# Redesigning a nanobody against a glycerol uptake operon antiterminator

Our target is the glycerol uptake operon antiterminator regulatory protein from Staphylococcaceae.

Target sequence: MKADKKLIAAVLNFKQLEKAIKFKENLKCVFVLFGNISNLEHIVKQLNDEDIPCYIHLEYIDGLKVDDYAFKYLKNNVKAKGIITTRSGHIKRAHKEKLEVVQRSFIVDTRMLNLTLAGLEKNQPDYLEIMPALVSDLIPEIKKHTDIPIITGGLVNYDYVFERALEHGAEAVSTSNINMWKYISNNY

Starting nanobody, numbered sequentially along the chain: QVQLVESGGGLVQPGGSLRLSCAASGFTISNSVMGWYRQAPGKQRELVARFLSGGPTAYADSVKGRFTISGDNAKNTVYLQMNSLKPEDTAVYYCNALQLSEKHPDMIEEYWGQGTQVTVSS

Predicted structure:
């Protein structure tokens, strides 16, 4: 991920991918939340040609059986910077192929918070994305347990949600909302 | 079908108190991030309080120490106790729920109630 950038564009389709590239000077990276085994190389090539680091949401790729060869394919053929996953069991497998890992954690209650913290002791992702962004007030507590960079995402549709996330110590914020891409690009 | 129904709004004098209720159906509040928002005329909707079942609560700076969010899992209801009310608290108050999508793995869905009016006036 690019240092000092606060915006991560989460793209759900080719139209958003094309628009995200227009913001390349303001992007920390792109999260690819769509695609299939037949077009993923093309998607990632477009980003790599613009020098934009990209991370592939492993569970969103149609036709990709997630075994050890999936990680080799993502590294060697697709040439992604890393992956996004909710499953900590993939962290070591991705790291073996020199893929970075963004682990997503949905913190909808205290049990999920505690499971996330316990999981960080066993498997160390390169980044932790906590969701939804509204729980960004939990970041200071999480930072007591890890040095892993924390990002937040999920329903970042208002300026104050983004601003609170940064105030609480998020390194960056991911969003698919193009109006937020404009806001963040103009102010950060 | 997810439904959020707010109640408990009304007219109150400065320094007074109100308790808002948000009755949820179609999901359990213990599996959701629940919140209270407010919107005054001509202003953007803003977060007032966020409820995480079994976990810490969060408040906007403007309401800290005066408002308390709480939940009752048995009644599937979230409350906002509003004390020491001020004219600037006048707004429509909305209940909000964020939950993991059943249809799209790793996606958050957002639901809103209809709102309840709170008016703080002499």
């Amino acid at each position: 991920m690019k240092a000092d950038k606060k915006l991560i564009a989460a793209v759900l389709n080719f139209k958003q991918l094309e628009k995200a590239i227009k913001f390349k000077e303001n992007l920390k990276c792109v999260f690819v939340l769509f695609g299939n085994i037949s077009n993923l190389e093309h998607i990632v090539k477009q980003l790599n040609d613009e020098d934009i680091p990209c991370y592939i949401h492993l569970e969103y790729i149609d036709g990709l059986k997630v075994d050890d060869y999936a990680f080799k394919y993502l590294k060697n053929n697709v040439k992604a910077k890393g992956i996004i996953t909710t499953r900590s069991g993939h962290i070591k497998r991705a790291h073996k192929e020199k893929l970075e890992v963004v682990q997503r954690s949905f913190i909808v209650d205290t049990r999920m918070l505690n499971l996330t913290l316990a999981g960080l002791e066993k498997n160390q992702p390169d980044y932790l994305e906590i969701m939804p962004a509204l729980v960004s007030d939990l970041i200071p507590e999480i930072k007591k347990h890890t040095d892993i960079p924390i990002i937040t995402g999920g329903l970042v549709n208002y300026d104050y949600v983004f601003e609170r996330a940064l105030e609480h110590g998020a390194e960056a914020v991911s969003t698919s909302n193009i109006n937020m891409w404009k806001y963040i690009s103009n102010n950060y | 079908q997810v439904q959020l129904v707010e109640s408990g709004g009304g007219l109150v004098q400065p320094g007074g108190s109100l308790r808002l209720s948000c009755a949820a159906s179609g999901f359990t509040i213990s599996n959701s991030v629940m919140g209270w928002y407010r919107q005054a005329p001509g202003k953007q909707r803003e977060l007032v309080a966020r409820f995480l079942s079994g976990g810490p609560t969060a408040y906007a700076d403007s309401v800290k120490g005066r408002f308390t969010i709480s939940g009752d899992n048995a009644k599937n209801t979230v409350y906002l106790q509003m004390n020491s009310l001020k004219p600037e608290d006048t707004a429509v108050y909305y209940c909000n729920a964020l939950q993991l999508s059943e249809k799209h793995p790793d996606m958050i869905e957002e639901y809103w109630g209809q709102g309840t009016q709170v008016t703080v006036s002499s």

Every binding verdict here rests on how a predicted interface is rated, so structures and outcomes alike are computed rather than measured.

## Trial 1: Ile108Val

All told, the Ile108Val variant is predicted to bind more strongly than the starting design. In the binder's CDR3, isoleucine touches only the target's Phe106. Valine keeps that contact and adds the target's Val108, Pro132 and Leu155, so the shorter side chain seems to settle better into this hydrophobic patch. Framework residues Gln44 and Arg45 also take over from Leu47 against the target's Tyr160. This variant becomes our incumbent, the best design so far.

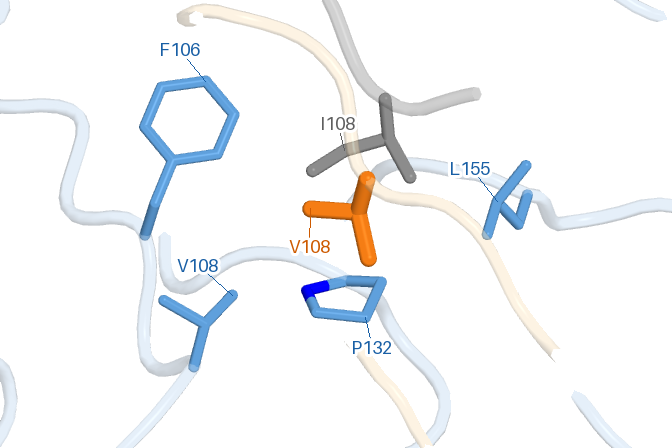
Ile108Val beside the target's Phe106, Val108, Pro132 and Leu155, with the old side chain gray, the new one orange and target residues blue. Dashes in these pictures mark polar contacts in a single prediction; the description keeps to bonds found in a majority of the models.

## Trial 2: Arg50Leu + Leu52Gly

Carrying Arg50Leu + Leu52Gly, the binder is predicted to interact far more weakly than the incumbent. Look at what these CDR2 residues do beforehand: Arg50 forms a salt bridge with the target's Asp137 and a hydrogen bond to the backbone of its Leu134, while Leu52 rests on its Leu138. The variant has no reliable placement, and we can't divide the blame.

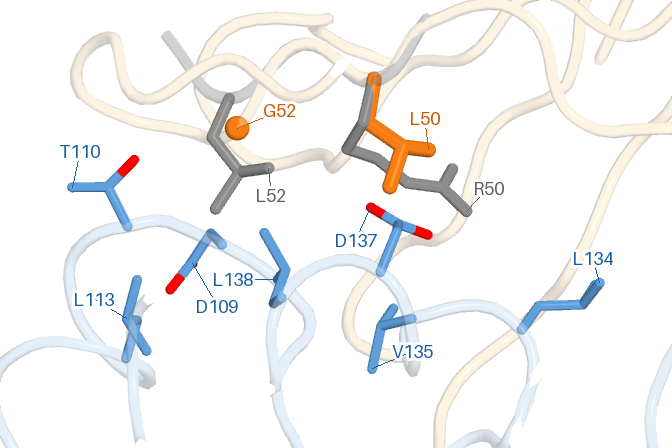
Arg50Leu + Leu52Gly laid onto the earlier pose, near the target's Leu134, Asp137 and Leu138.

## Trial 3: Asn31His + Gly55Thr

Here we examine Asn31His + Gly55Thr. Predicted binding is greatly diminished. Either residue at CDR1 position 31 only grazes the target's Val108 and Asp109. In CDR2, Gly55 brushes the target's Thr110, but threonine finds no lasting contact, and neighbouring Pro56 leaves the target's Leu113 and Glu141. The loop may need glycine's backbone freedom, though this pair can't establish that.

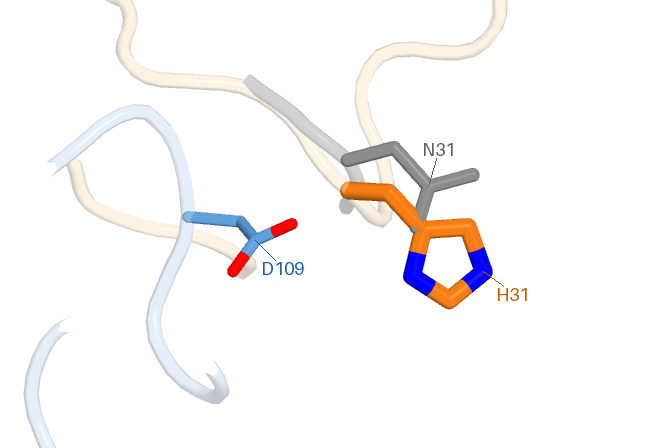
Asn31His beside the target's Asp109.

## Trial 4: Asp106Tyr

The Asp106Tyr variant is predicted to be about as good a binder as the incumbent. This CDR3 aspartate lies against the target's Phe106, and tyrosine extends the contact to its Glu59, Tyr60 and Thr86. Notice that touching more surface need not bring a gain. We keep aspartate.

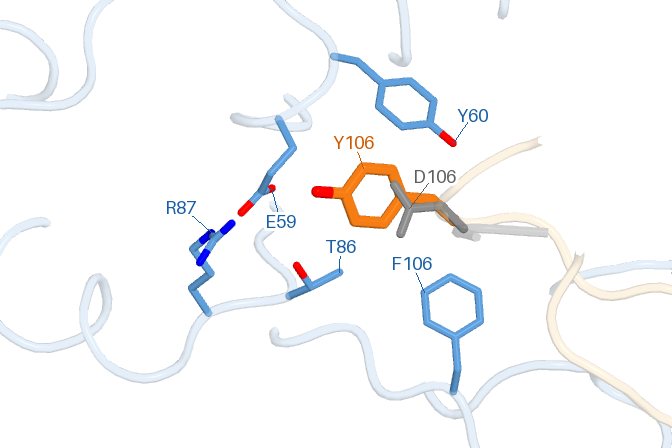
Asp106Tyr among the target's Glu59, Tyr60, Thr86, Arg87 and Phe106.

## Trial 5: Arg50His

With the incumbent as our baseline, Arg50His sharply lowers predicted affinity. Histidine still hydrogen-bonds to the backbone of the target's Leu134 and now touches its Val135, but the salt bridge to Asp137 is gone. The pose shifts, and the binder's Val33 loses its backbone hydrogen bond with the target's Val108. Histidine is shorter and mostly uncharged, so I infer that arginine's reach and charge help anchor the nanobody.

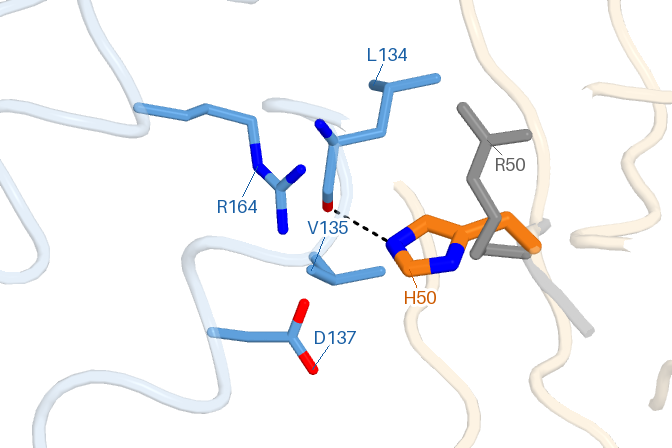
Arg50His with the old binder laid onto the new pose, near the target's Leu134, Val135, Asp137 and Arg164.

## Trial 6: Ser53Pro

Of the two, the incumbent and the Ser53Pro variant, the better predicted binder is the incumbent. Ser53, in CDR2, hydrogen-bonds through its backbone to the target's Thr110. Proline keeps that link, adds a backbone-to-backbone bond there and touches the target's Asp109. However, the binder's Val33 and Arg50 lose their hydrogen bonds to the target's backbone. Perhaps the rigid ring gains locally at its neighbours' expense.

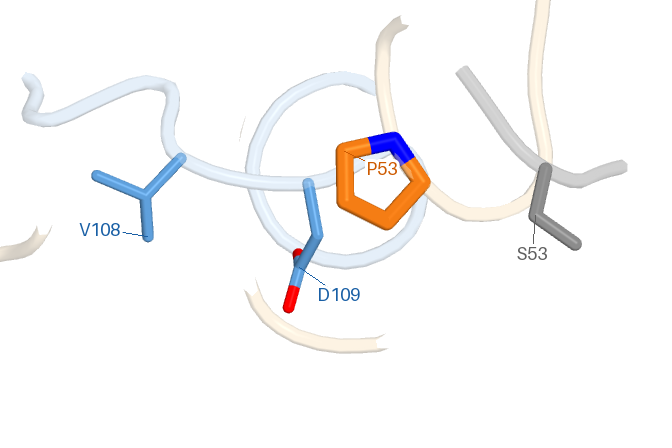
Ser53Pro beside the target's Val108 and Asp109.

## Trial 7: Asn31Gln + Ser53Arg

All told, the Asn31Gln + Ser53Arg variant is predicted to bind far more weakly. Binder position 31 stays at the margin, and Arg53 keeps the backbone bond to the target's Thr110 without forming a salt bridge to nearby Asp109. The binder's Leu52 and Pro56 let go of the target's Leu138 and Glu141, respectively, but such modest changes don't explain so large a drop.

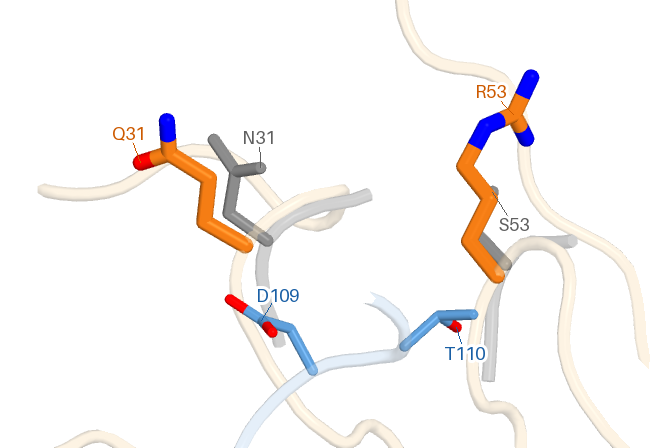
Asn31Gln + Ser53Arg near the target's Asp109 and Thr110.

## Trial 8: Met107Tyr

Carrying Met107Tyr, the binder forms a weaker predicted interaction than the incumbent does. At this CDR3 position, methionine and tyrosine both just skim the target's Phe106, so the contacts offer no explanation.

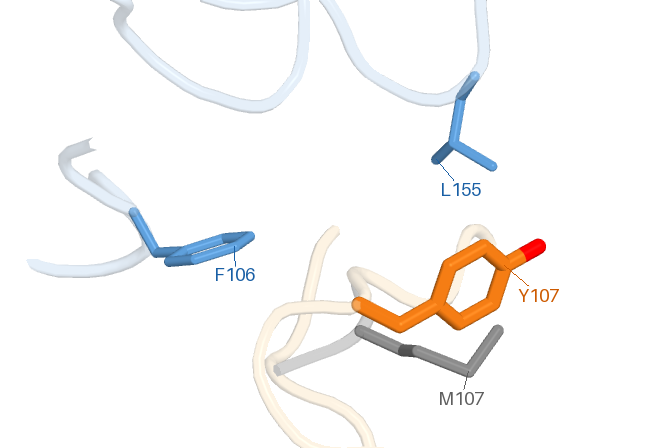
Met107Tyr near the target's Phe106 and Leu155.

## Trial 9: Asn31His + Ala58Ser

Now we examine Asn31His + Ala58Ser. Predicted binding is enhanced. The binder's His31, like asparagine, hardly meets the target. In CDR2, Ala58 simply lies against the target's Asp137, whereas serine hydrogen-bonds to it. A small hydroxyl suits a carboxylate and may contribute, though neither mutation is tested alone. Both go into the new incumbent. Histidine's presence here also makes Gly55Thr the likelier culprit in trial 3.

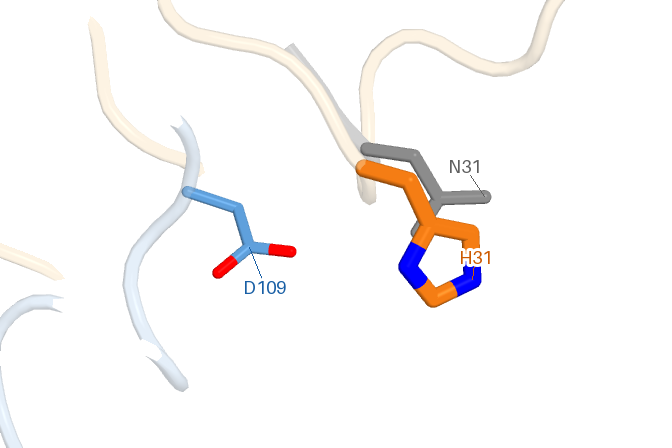
Asn31His next to the target's Asp109.

## Trial 10: Ser58Leu

The Ser58Leu variant is predicted to be a worse binder than the incumbent. Leucine trades the hydrogen bond for packing against the target's Asp137 and Leu138. Meanwhile, the binder's Leu52 loses that same Leu138, and its Pro56 loses the target's Glu141. This suggests that a larger hydrophobic side chain crowds its own neighbours.

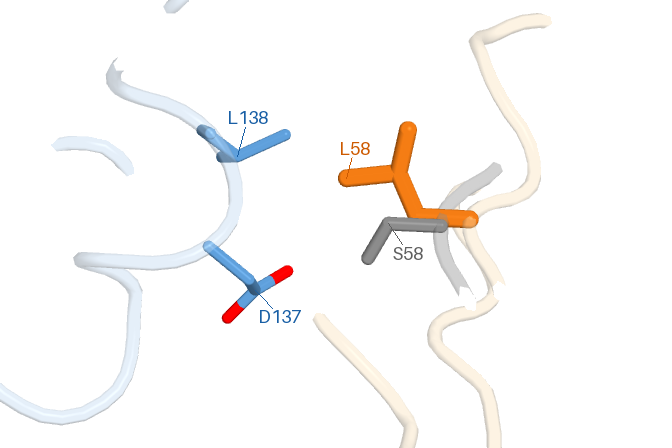
Ser58Leu beside the target's Asp137 and Leu138.

## Trial 11: Val33Ala

With the incumbent as our baseline, Val33Ala raises predicted affinity. This CDR1 residue keeps both its packing and its backbone hydrogen bond with the target's Val108. The gains appear elsewhere: the binder's Leu52, Gly55 and Leu100 now engage the target's Asp109, Thr110 and Met112, respectively, Gly55 through a backbone hydrogen bond. Trimming the side chain plausibly lets the loops sit closer. Alanine joins the incumbent.

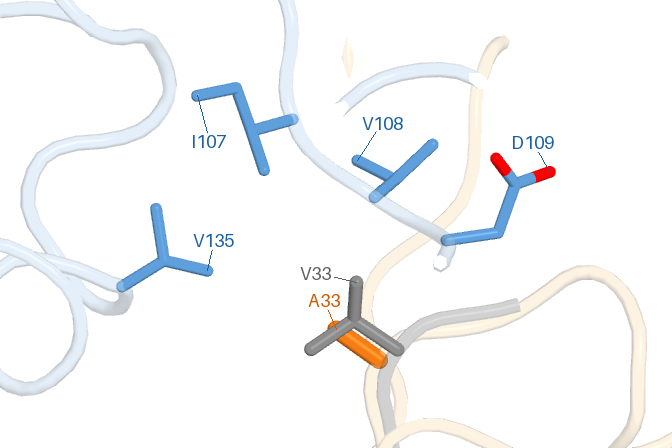
Val33Ala among the target's Ile107, Val108, Asp109 and Val135.

## Trial 12: Leu100Phe

Of the incumbent and the Leu100Phe variant, neither is clearly the better predicted binder. Leucine, in CDR3, lies against the target's Phe106 and Met112, and phenylalanine also reaches its Val108. Either hydrophobic side chain seems adequate for this nonpolar surface, and leucine stays.

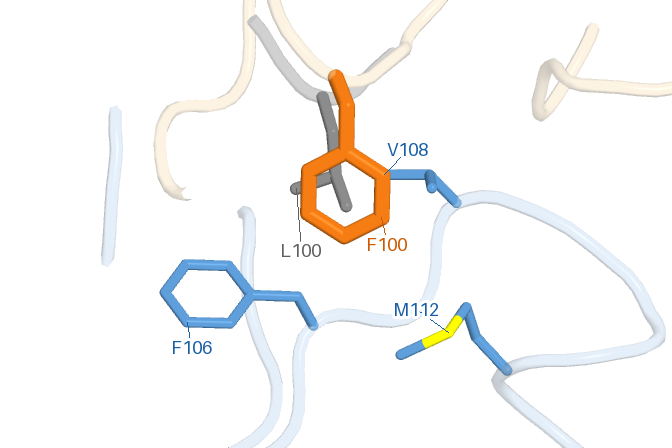
Leu100Phe beside the target's Phe106, Val108 and Met112.

## Trial 13: Ser32Thr + Ser58Val

All told, the Ser32Thr + Ser58Val variant is predicted to bind much as the incumbent does. CDR1 position 32 remains on the fringe of the target's Val108 and Asp109. Val58 touches the target's Asp137 without a hydrogen bond, while framework Tyr37 gains one to the backbone of the target's Leu134. So the bond from position 58 looks dispensable, although other changes may compensate. We keep both serines.

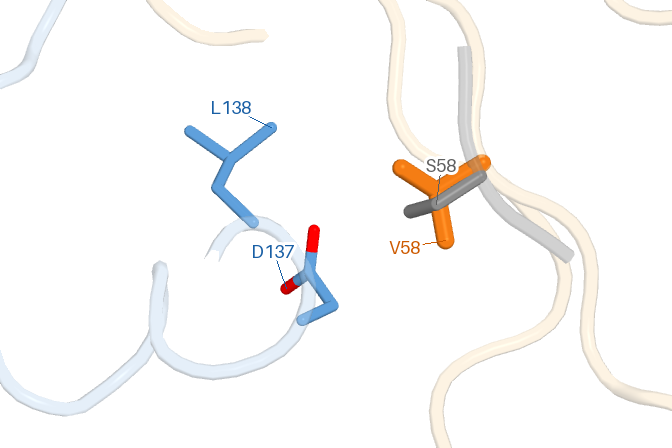
Ser58Val beside the target's Asp137 and Leu138.

## Trial 14: Ser58Gly + Leu98Tyr

Carrying Ser58Gly + Leu98Tyr, the binder forms a far weaker predicted interaction than the incumbent does. Glycine all but abandons the target's Asp137. In CDR3, Tyr98 keeps leucine's contacts with the target's Pro132 and Leu134 and adds its Leu155, but the framework contacts rearrange, with Gln44 and Arg45 leaving the target's Tyr160. The ring may be too bulky, glycine may offer too little, or both.

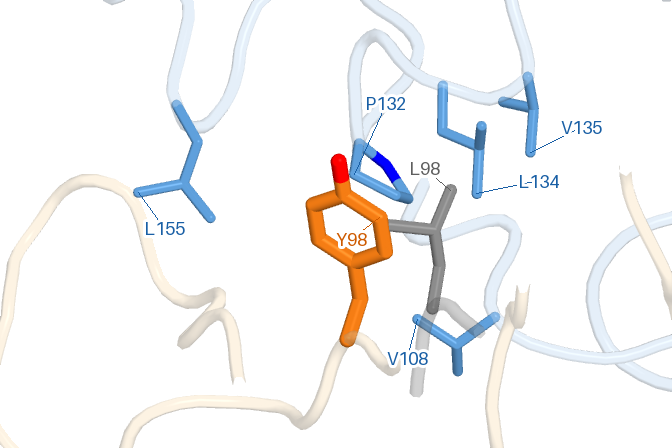
Leu98Tyr among the target's Val108, Pro132, Leu134, Val135 and Leu155.

## Trial 15: Ser32Arg

Next we examine Ser32Arg. Predicted binding is diminished. Arginine, like serine, only brushes the target's Val108 and Asp109, and no salt bridge appears. The binder's His31 gains backbone bonding to the target's Thr110 while Gly55 loses it, and its Leu98 comes off the target's Leu134. The long side chain may unsettle the surrounding loops.

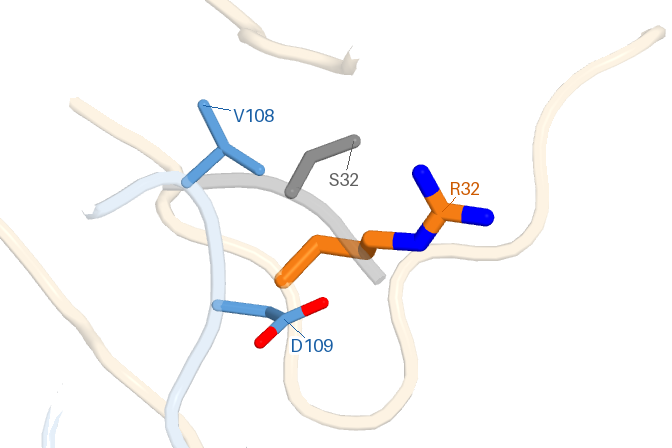
Ser32Arg near the target's Val108 and Asp109.

## Trial 16: Ser58Thr

The Ser58Thr variant is predicted to be about as good a binder as the incumbent. Threonine preserves the hydrogen bond to the target's Asp137 and adds packing against it. The site apparently has room for an extra methyl group but gains nothing from it, so serine remains.

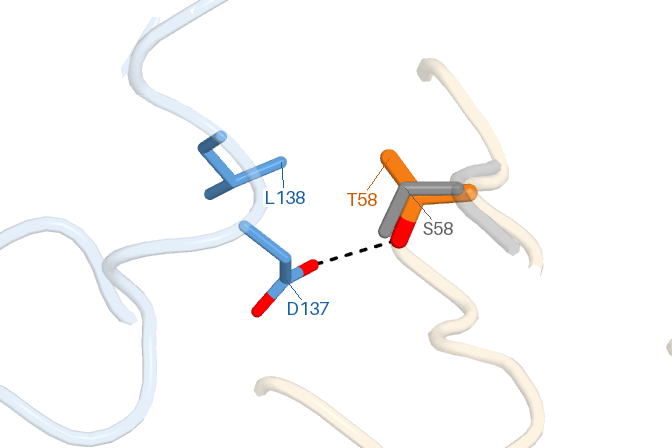
Ser58Thr next to the target's Asp137 and Leu138.

## Trial 17: Pro56Ile

With the incumbent as our baseline, Pro56Ile lowers predicted affinity. This CDR2 proline rests on the target's Leu113, whereas isoleucine meets its Thr110 instead. The binder's Gly55 loses its hydrogen bond to Thr110, although Ser53 gains another. Proline probably supplies both a hydrophobic contact and a useful loop shape.

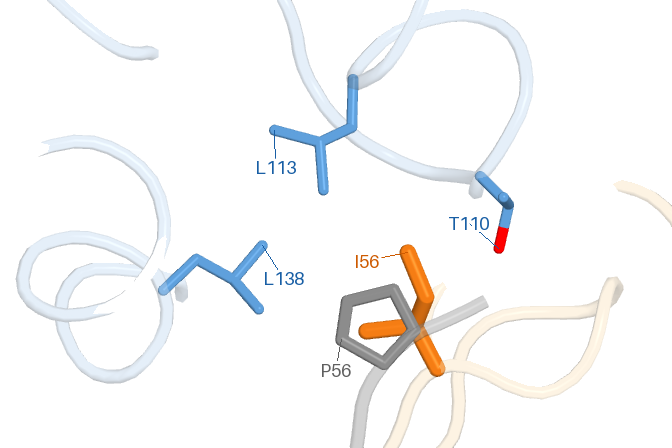
Pro56Ile among the target's Thr110, Leu113 and Leu138.

## Trial 18: His31Tyr + Leu98Arg

Of the incumbent and the His31Tyr + Leu98Arg variant, the incumbent is by far the better predicted binder. The variant can't be placed on the target with confidence. The binder's His31 was peripheral, whereas its Leu98 sat on the target's Pro132 and Leu134. Putting a charge against that hydrophobic surface is the likelier problem, but the pair doesn't isolate it.

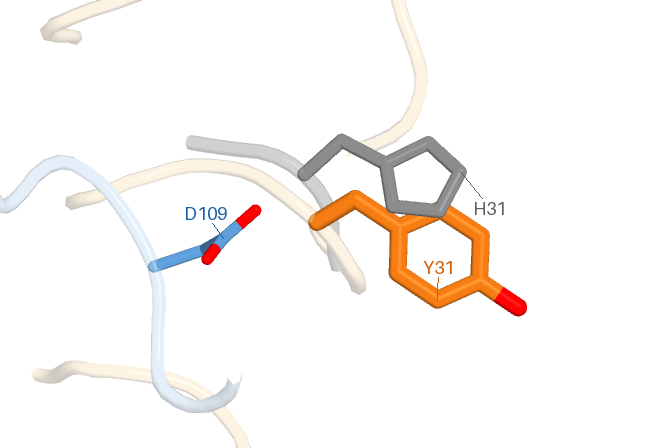
His31Tyr laid onto the earlier pose, near the target's Asp109.

## What this target wants from a binder

Our best design is the trial 11 variant, carrying Asn31His + Val33Ala + Ala58Ser + Ile108Val. It is predicted to bind far better than the starting nanobody, with a confidently modelled interface.

Final sequence: QVQLVESGGGLVQPGGSLRLSCAASGFTISHSAMGWYRQAPGKQRELVARFLSGGPTSYADSVKGRFTISGDNAKNTVYLQMNSLKPEDTAVYYCNALQLSEKHPDMVEEYWGQGTQVTVSS

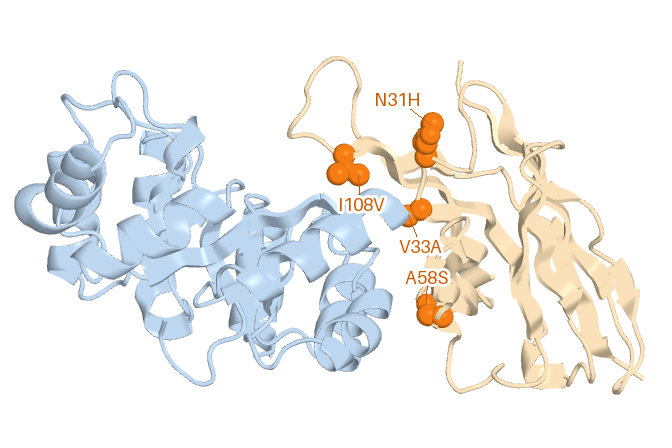
The whole final complex, with the target pale blue, the binder pale orange and the side chains that differ from the start as orange spheres.

So what do the predictions favor? At the target's Asp137, they favor the binder's Arg50 for its salt bridge, alongside a compact residue at 58. Serine and threonine serve there, and valine is tolerated alongside Ser32Thr, but leucine fares worse.

Across the target's hydrophobic patch of Phe106, Val108, Met112, Pro132, Leu134 and Leu155, they favor nonpolar CDR3 side chains: leucine at 98, leucine or phenylalanine at 100, and valine over isoleucine at 108. Framework Gln44 and Arg45 extend the interface to the target's Tyr160.

Along the target's stretch from Val108 to Thr110, they favor small binder residues that bond through the backbone, namely Ala33, Ser53 and Gly55, supported by the packing of Leu52 and Pro56.

The predictions argue against giving up the binder's Arg50 or Pro56, and against proline at 53, arginine at 32 or tyrosine at 107. Threonine at 55, arginine at 53 and tyrosine or arginine at 98 are also suspect, though tested only in pairs. Above all, they favor close fit over added bulk: no mutation carried forward enlarges a hydrophobic side chain, and two make one smaller.